# A minibinder for a Lysobacter DUF1439 domain-containing protein

The target was a DUF1439 domain-containing protein from Lysobacter: MLGSQVTFTHPQLQHALDRQFPRRFERLGGLVSFDLSDPTLSIPYNAQRLRLEFDTDFSVAGGRSTKGHFAISSALRYDPGTRGLHLQDPVIESLDLDVDRLGEGLDSSAREVLQAWLSEYARHEPVYRLGDSLVERIAGRQINSTTIQNGVVVLDLGQ

The starting binder was: MSRKETKKSAKYNIKAAKKAIKYLKKNKEKHNQHPDPELSFDTVYSDLKSREDFFKVKLSKVKSGTFTKSDERDLRIAMAFFASFLKRVYAV

The predicted pose of the binder on its target:
Amino acid sequence: MLGSQVTFTHPQLQHALDRQFPRRFERLGGLVSFDLSDPTLSIPYNAQRLRLEFDTDFSVAGGRSTKGHFAISSALRYDPGTRGLHLQDPVIESLDLDVDRLGEGLDSSAREVLQAWLSEYARHEPVYRLGDSLVERIAGRQINSTTIQNGVVVLDLGQ
Amino acid sequence: MSRKETKKSAKYNIKAAKKAIKYLKKNKEKHNQHPDPELSFDTVYSDLKSREDFFKVKLSKVKSGTFTKSDERDLRIAMAFFASFLKRVYAV
């Protein structure tokens, strides 16, 4: 179990996501808000990045919400400060919002809002927090890498 | 954008919000009778005030020298959303 590697499976990560969402996020001092719900995680065999999809409601200045779908891909990193796995170098793979309700030509602005949020979320918040028992077992060990391979997440421990 | 250009953009949008509020008040009945409740007087007024306040905060940060790259991005995005919103307000 705690040789040179620790693994996290799709069900473990999906369960953690299911407990954290739905959530509401605000940007631009509250001028823009969006809800993310129904997280769906995929770790394709042979992929080195996970895929994470959400249903979203997006609104500006308290106006009507625009329903849509938001998908990202990302690597993972371990952050000892949060004791959790964070997204690393996340990329928006798709953003589908109802243009008629959002406003013509504003899909790129909405994408920029979500990209800025995504970068900050990756920096500051874990998608999966390790349990106290595991954290204690890896304390003092060096984390050589966090990779996604063969459908699982692998923490590679040093000395 | 330069500091001078950023101040000009923020001031312009504050002025645009105040101008839109005046238009809204002159056209209150048309907005209250509009079939889309998000274009009602109270909703549009609150929206315009929120946007005015946003631009005022950005202007204050430019003047005090605390305006960041993130602020510049947010200002640009807010201006795009505002321009689109104003078109809808003036179309009523």

Nothing here rests on measurement; every structure and every effect on binding was predicted.

## Helix 3 and the target's helical surface

The first variant combined I77A and R88W in binder helix 3. I77 had rested against target L28, E112 and V113, while R88 sat near the similarly charged target R64. In predicted binding, the variant underperformed the starting binder, which remained the working design. A77 only grazed the target, W88 lay against target G62 and R64, and the binder shifted, losing the salt bridge from its E38 to target R64. Alanine probably left a hydrophobic space unfilled, although either mutation could have been responsible.

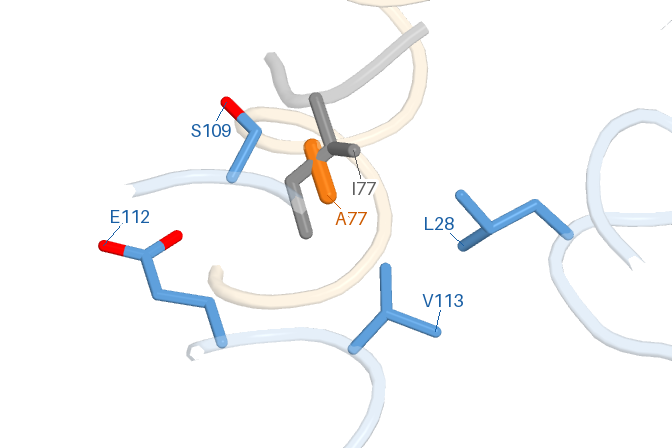
I77A beside target L28, S109, E112 and V113, with the old side chain gray, the new one orange and target residues blue. The close-ups each come from a single predicted structure, whose polar contacts are dashed; the text follows the consensus of the predictions, so the two can differ.

R76M replaced a helix 3 arginine that formed a salt bridge with target E112. Predicted binding deteriorated. Methionine found no lasting contact, suggesting that the charge pair had been useful in this setting.

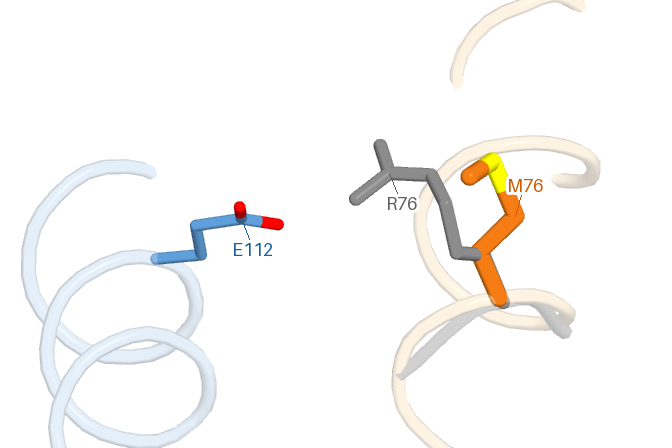
R76M with target E112.

## Helix 2 and the target loop around A61

D47E and A78M came together. D47, in binder helix 2, had touched target A61, and A78, in helix 3, had brushed target L28 and L31. The calculations indicated that the pair disfavored complex formation. E47 added a hydrogen bond to the backbone of target G62, and M78 settled against both leucines, but binder I77 lost target L28. The added contacts did not explain the decline, though methionine may have crowded its neighbor.

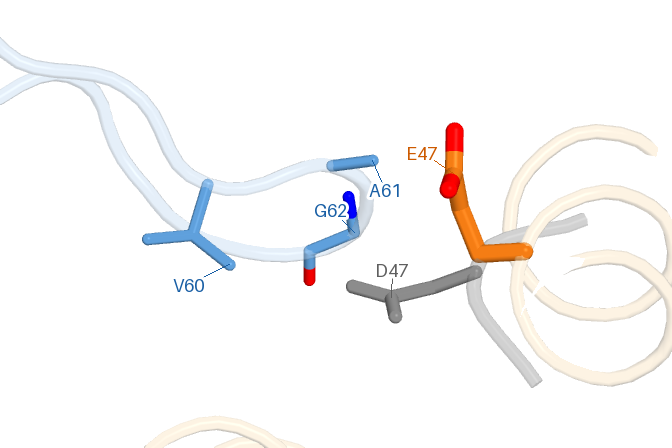
D47E with target V60, A61 and G62.

The next variant carried D47N and R51M, both in helix 2. D47 had leaned on target A61, while R51 had only skimmed target L31, V60 and A61. This variant was predicted to associate more readily with the target and became the working design. M51 met target L31, and N47 kept just a light touch on target A61. The binder repositioned, bringing its A78 and F81 against target L28. Removing two charges beside a largely nonpolar patch plausibly made it cheaper to exclude water, but neither mutation was tested alone.

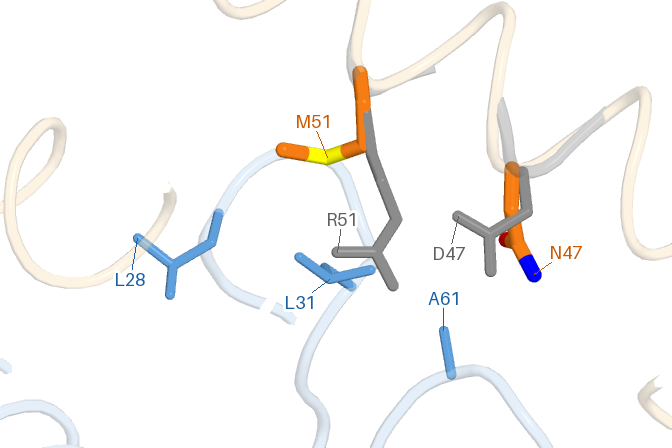
R51M and D47N near target L28, L31 and A61, with the old binder superimposed on the new pose.

## Helix 3 opposite the target's leucines

D74K and A78F changed two binder residues that both lay against target L28. Predicted affinity fell sharply. No reliable bound arrangement emerged, so there were no new contacts to interpret. A positive charge near target R27 and a bulky ring in an alanine-sized space were both possible causes.

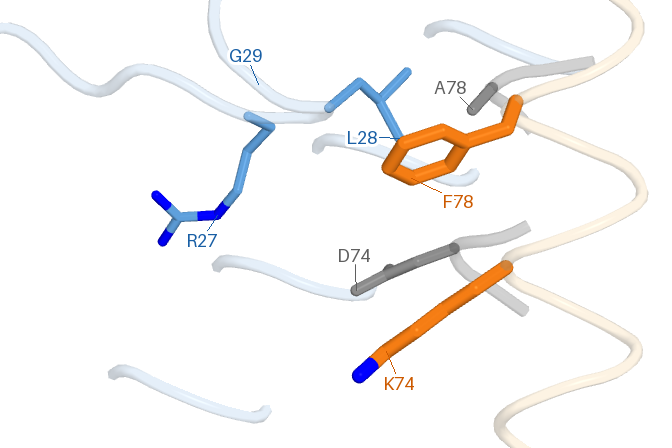
A78F and D74K with target R27, L28 and G29.

F81M and F85P altered two aromatic residues on the same helix. F81 had reached across target L28, L31, V32, F58, V60, L106, S109 and V113, and F85 had covered target L31, A61 and G62. When these mutations entered the working design, predicted binding was greatly weakened. The binder could not be placed with confidence. Proline lacks the backbone NH needed for helical hydrogen bonding and may have distorted the helix, while methionine may have been a poor substitute for a broad, rigid ring.

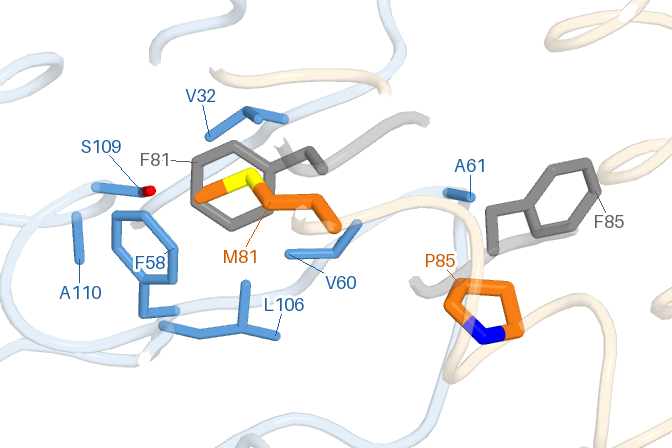
F81M and F85P with target residues including V32, F58, V60, A61 and L106.

## Binder positions 85 and 38 along the target's glycine loop

F85Q changed only the ring that lay on target L31, A61 and G62. The variant's computed binding fell short of the working design's. Glutamine made only glancing contact with target L31 and A61, and binder F81 lost target L28. A polar amide probably suited this nonpolar spot poorly, and a new salt bridge between binder D36 and target R64 did not make up the difference.

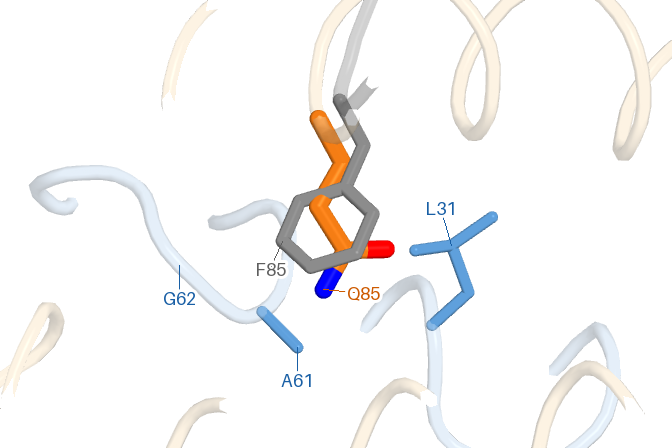
F85Q with target L31, A61 and G62.

R76V and F85L replaced the arginine paired with target E112 and that same ring. Predicted binding remained comparable, and the working design was kept. V76 had no stable partner, while L85 still met target L31 and A61. Leucine seemed able to supply the nonpolar contact that glutamine could not. The salt bridge either mattered less here than in the starting binder or had its loss offset by F85L.

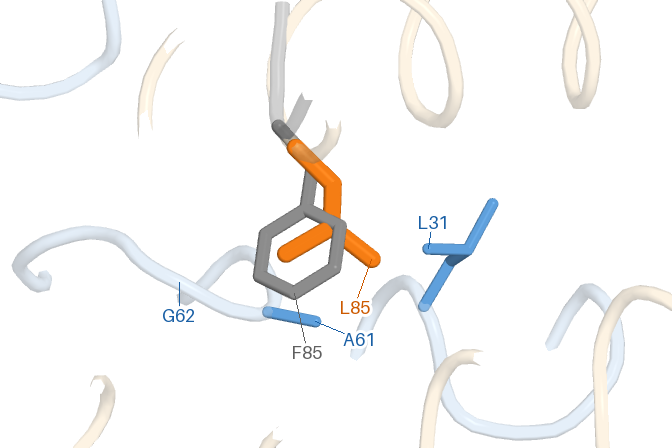
F85L with target L31, A61 and G62.

E38Y changed a binder loop residue that now rested on target G62 and G63. The calculations indicated that it was roughly neutral toward complex formation, and it was not retained. Tyrosine touched the same glycines, which, lacking side chains, probably offered a ring little extra to grip.

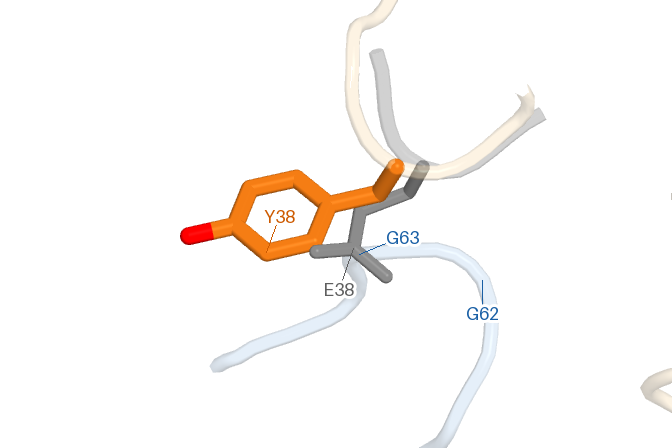
E38Y with target G62 and G63.

E38W and F85H revisited both sites, where E38 had touched target G62 and G63, and F85 target L31, A61 and G62. The variant was expected to associate less readily than the working design. W38 kept the glycine contacts, but H85 held only target A61. A cost from the more polar histidine would agree with F85Q, although tryptophan could also have contributed.

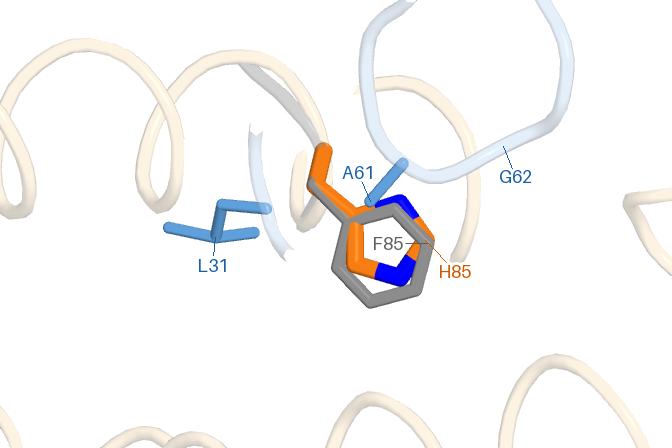
F85H with target L31, A61 and G62.

## The middle of helix 3

I77L exchanged the binder isoleucine lying against target L28 and E112 for its isomer. Predicted affinity rose substantially, and this became the working design, now carrying D47N, R51M and I77L. Leucine kept both contacts and also reached target S109 and V113, while binder N47 gained a hydrogen bond to the backbone of target A61. Because the two side chains have the same size and similar hydrophobicity, shape was the likely reason. Branching one carbon farther from the backbone may have fitted the target helix better, and leucine is also generally more comfortable in a helix.

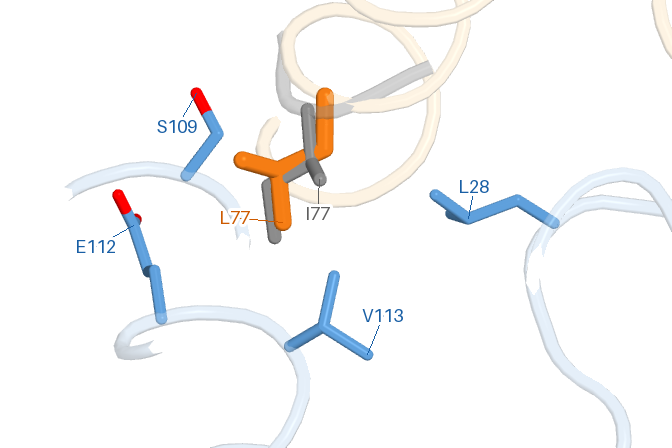
I77L with target L28, S109, E112 and V113.

N47R and F81I followed. N47 had been hydrogen-bonded to target A61, and F81 had nestled among target residues including L28, V32, F58, V60, L106 and V113. With these mutations introduced, modelled binding was weakened. R47 bonded instead to the backbone of target G30, I81 touched only target L31, V60, A61 and S109, and binder L77 lost target L28 and V113. Isoleucine probably could not span the ring's hydrophobic site, though the redirected residue 47 may have shared the blame.

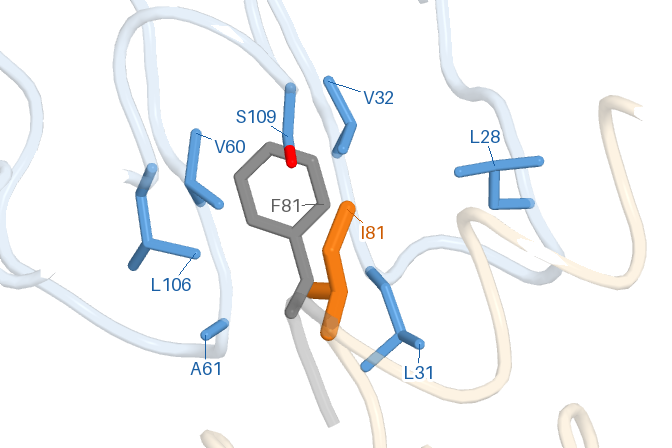
F81I with target residues including L31, V60, A61, L106 and S109.

D74M and F81K replaced the aspartate beside target L28 and the phenylalanine in that hydrophobic site. In predicted binding, the variant underperformed the working design by a wide margin. It yielded no trustworthy model of the complex. Burying a charged lysine among nonpolar side chains would be costly, which offered a plausible explanation, but the effect of D74M could not be separated.

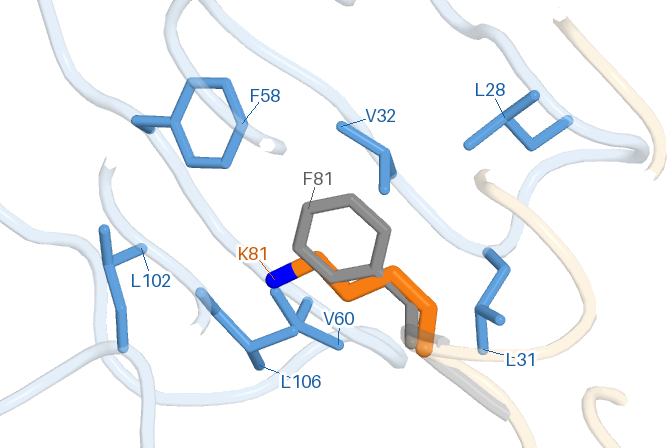
F81K, with the variant overlaid on the earlier design's pose, among target residues including V32, F58, V60, L102 and L106.

## Across helices 2 and 3

M51Y and S84N changed one residue in each helix. M51 had contacted target L31, and S84 had scarcely reached target L106. Predicted binding improved, and both mutations joined the working design. Y51 lay against target L31 and A61 and hydrogen-bonded to the latter's backbone, while binder N47 gave up its own bond there. N84 made fuller contact with target L106, and binder F54 regained target L31. Tyrosine's combination of a ring and a hydroxyl seemed suited to a nonpolar patch edged by exposed backbone, but asparagine's longer reach may also have helped.

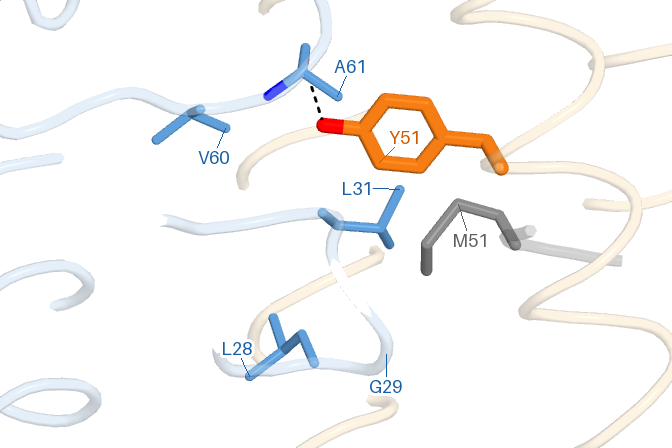
M51Y with target L28, G29, L31, V60 and A61.

F54L and F81L replaced two binder rings. F54, in helix 2, had covered target L28 and L31, and F81 had touched target L28, V32, V60, L106, S109 and V113. The calculations indicated that the pair strongly disfavored complex formation. L54 kept both partners, whereas L81 retained only target V60 and L106. The contacts pointed to underfilling at position 81, without excluding a cost at position 54.

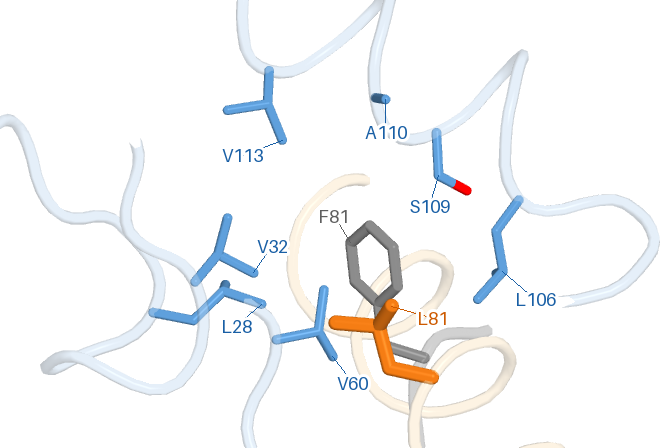
F81L with target residues including L28, V32, V60, L106, S109 and V113.

## The interface as a whole

The best design differed from the start by D47N, R51Y, I77L and S84N. It was predicted to bind far better than the starting binder, with a confidently modelled interface.

Its sequence was: MSRKETKKSAKYNIKAAKKAIKYLKKNKEKHNQHPDPELSFDTVYSNLKSYEDFFKVKLSKVKSGTFTKSDERDLRLAMAFFANFLKRVYAV

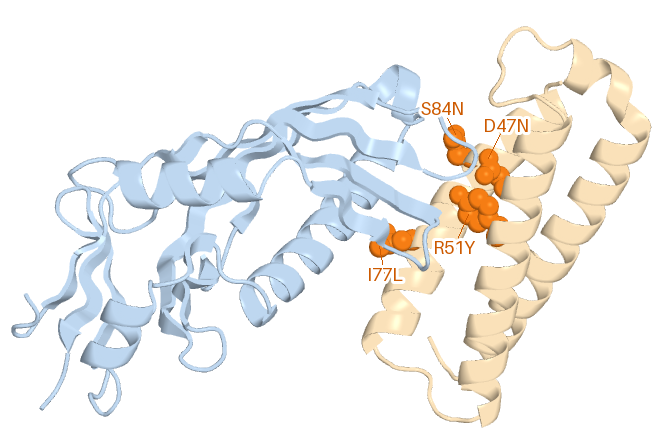
The whole final complex, with the target pale blue, the binder pale orange and side chains that differ from the start as orange spheres.

The predictions favored a hydrophobic center on binder helix 3, with leucine at 77 against target S109, E112 and V113, and phenylalanine at 81 reaching from target V32 and V60 to L106 and V113. Leucine 77 had the cleanest evidence, since it was introduced alone. Every variant that replaced F81 fared worse, though each carried a second mutation.

Around that center, the predictions favored a nonpolar residue at binder position 85, and uncharged residues at 47 and 51 facing target L31, A61 and G62. The best combination had N47 and Y51, with N84 against target L106 and F54 over target L28 and L31. Binder R76 seemed worth keeping opposite target E112, although it was not always needed, and loop position 38 tolerated tyrosine without gain.

The calculations argued against smaller or charged residues at binder position 81 and polar residues at 85. On the evidence of paired mutations only, they also discouraged proline at 85, alanine at 77, bulky residues at 78 and replacing D74.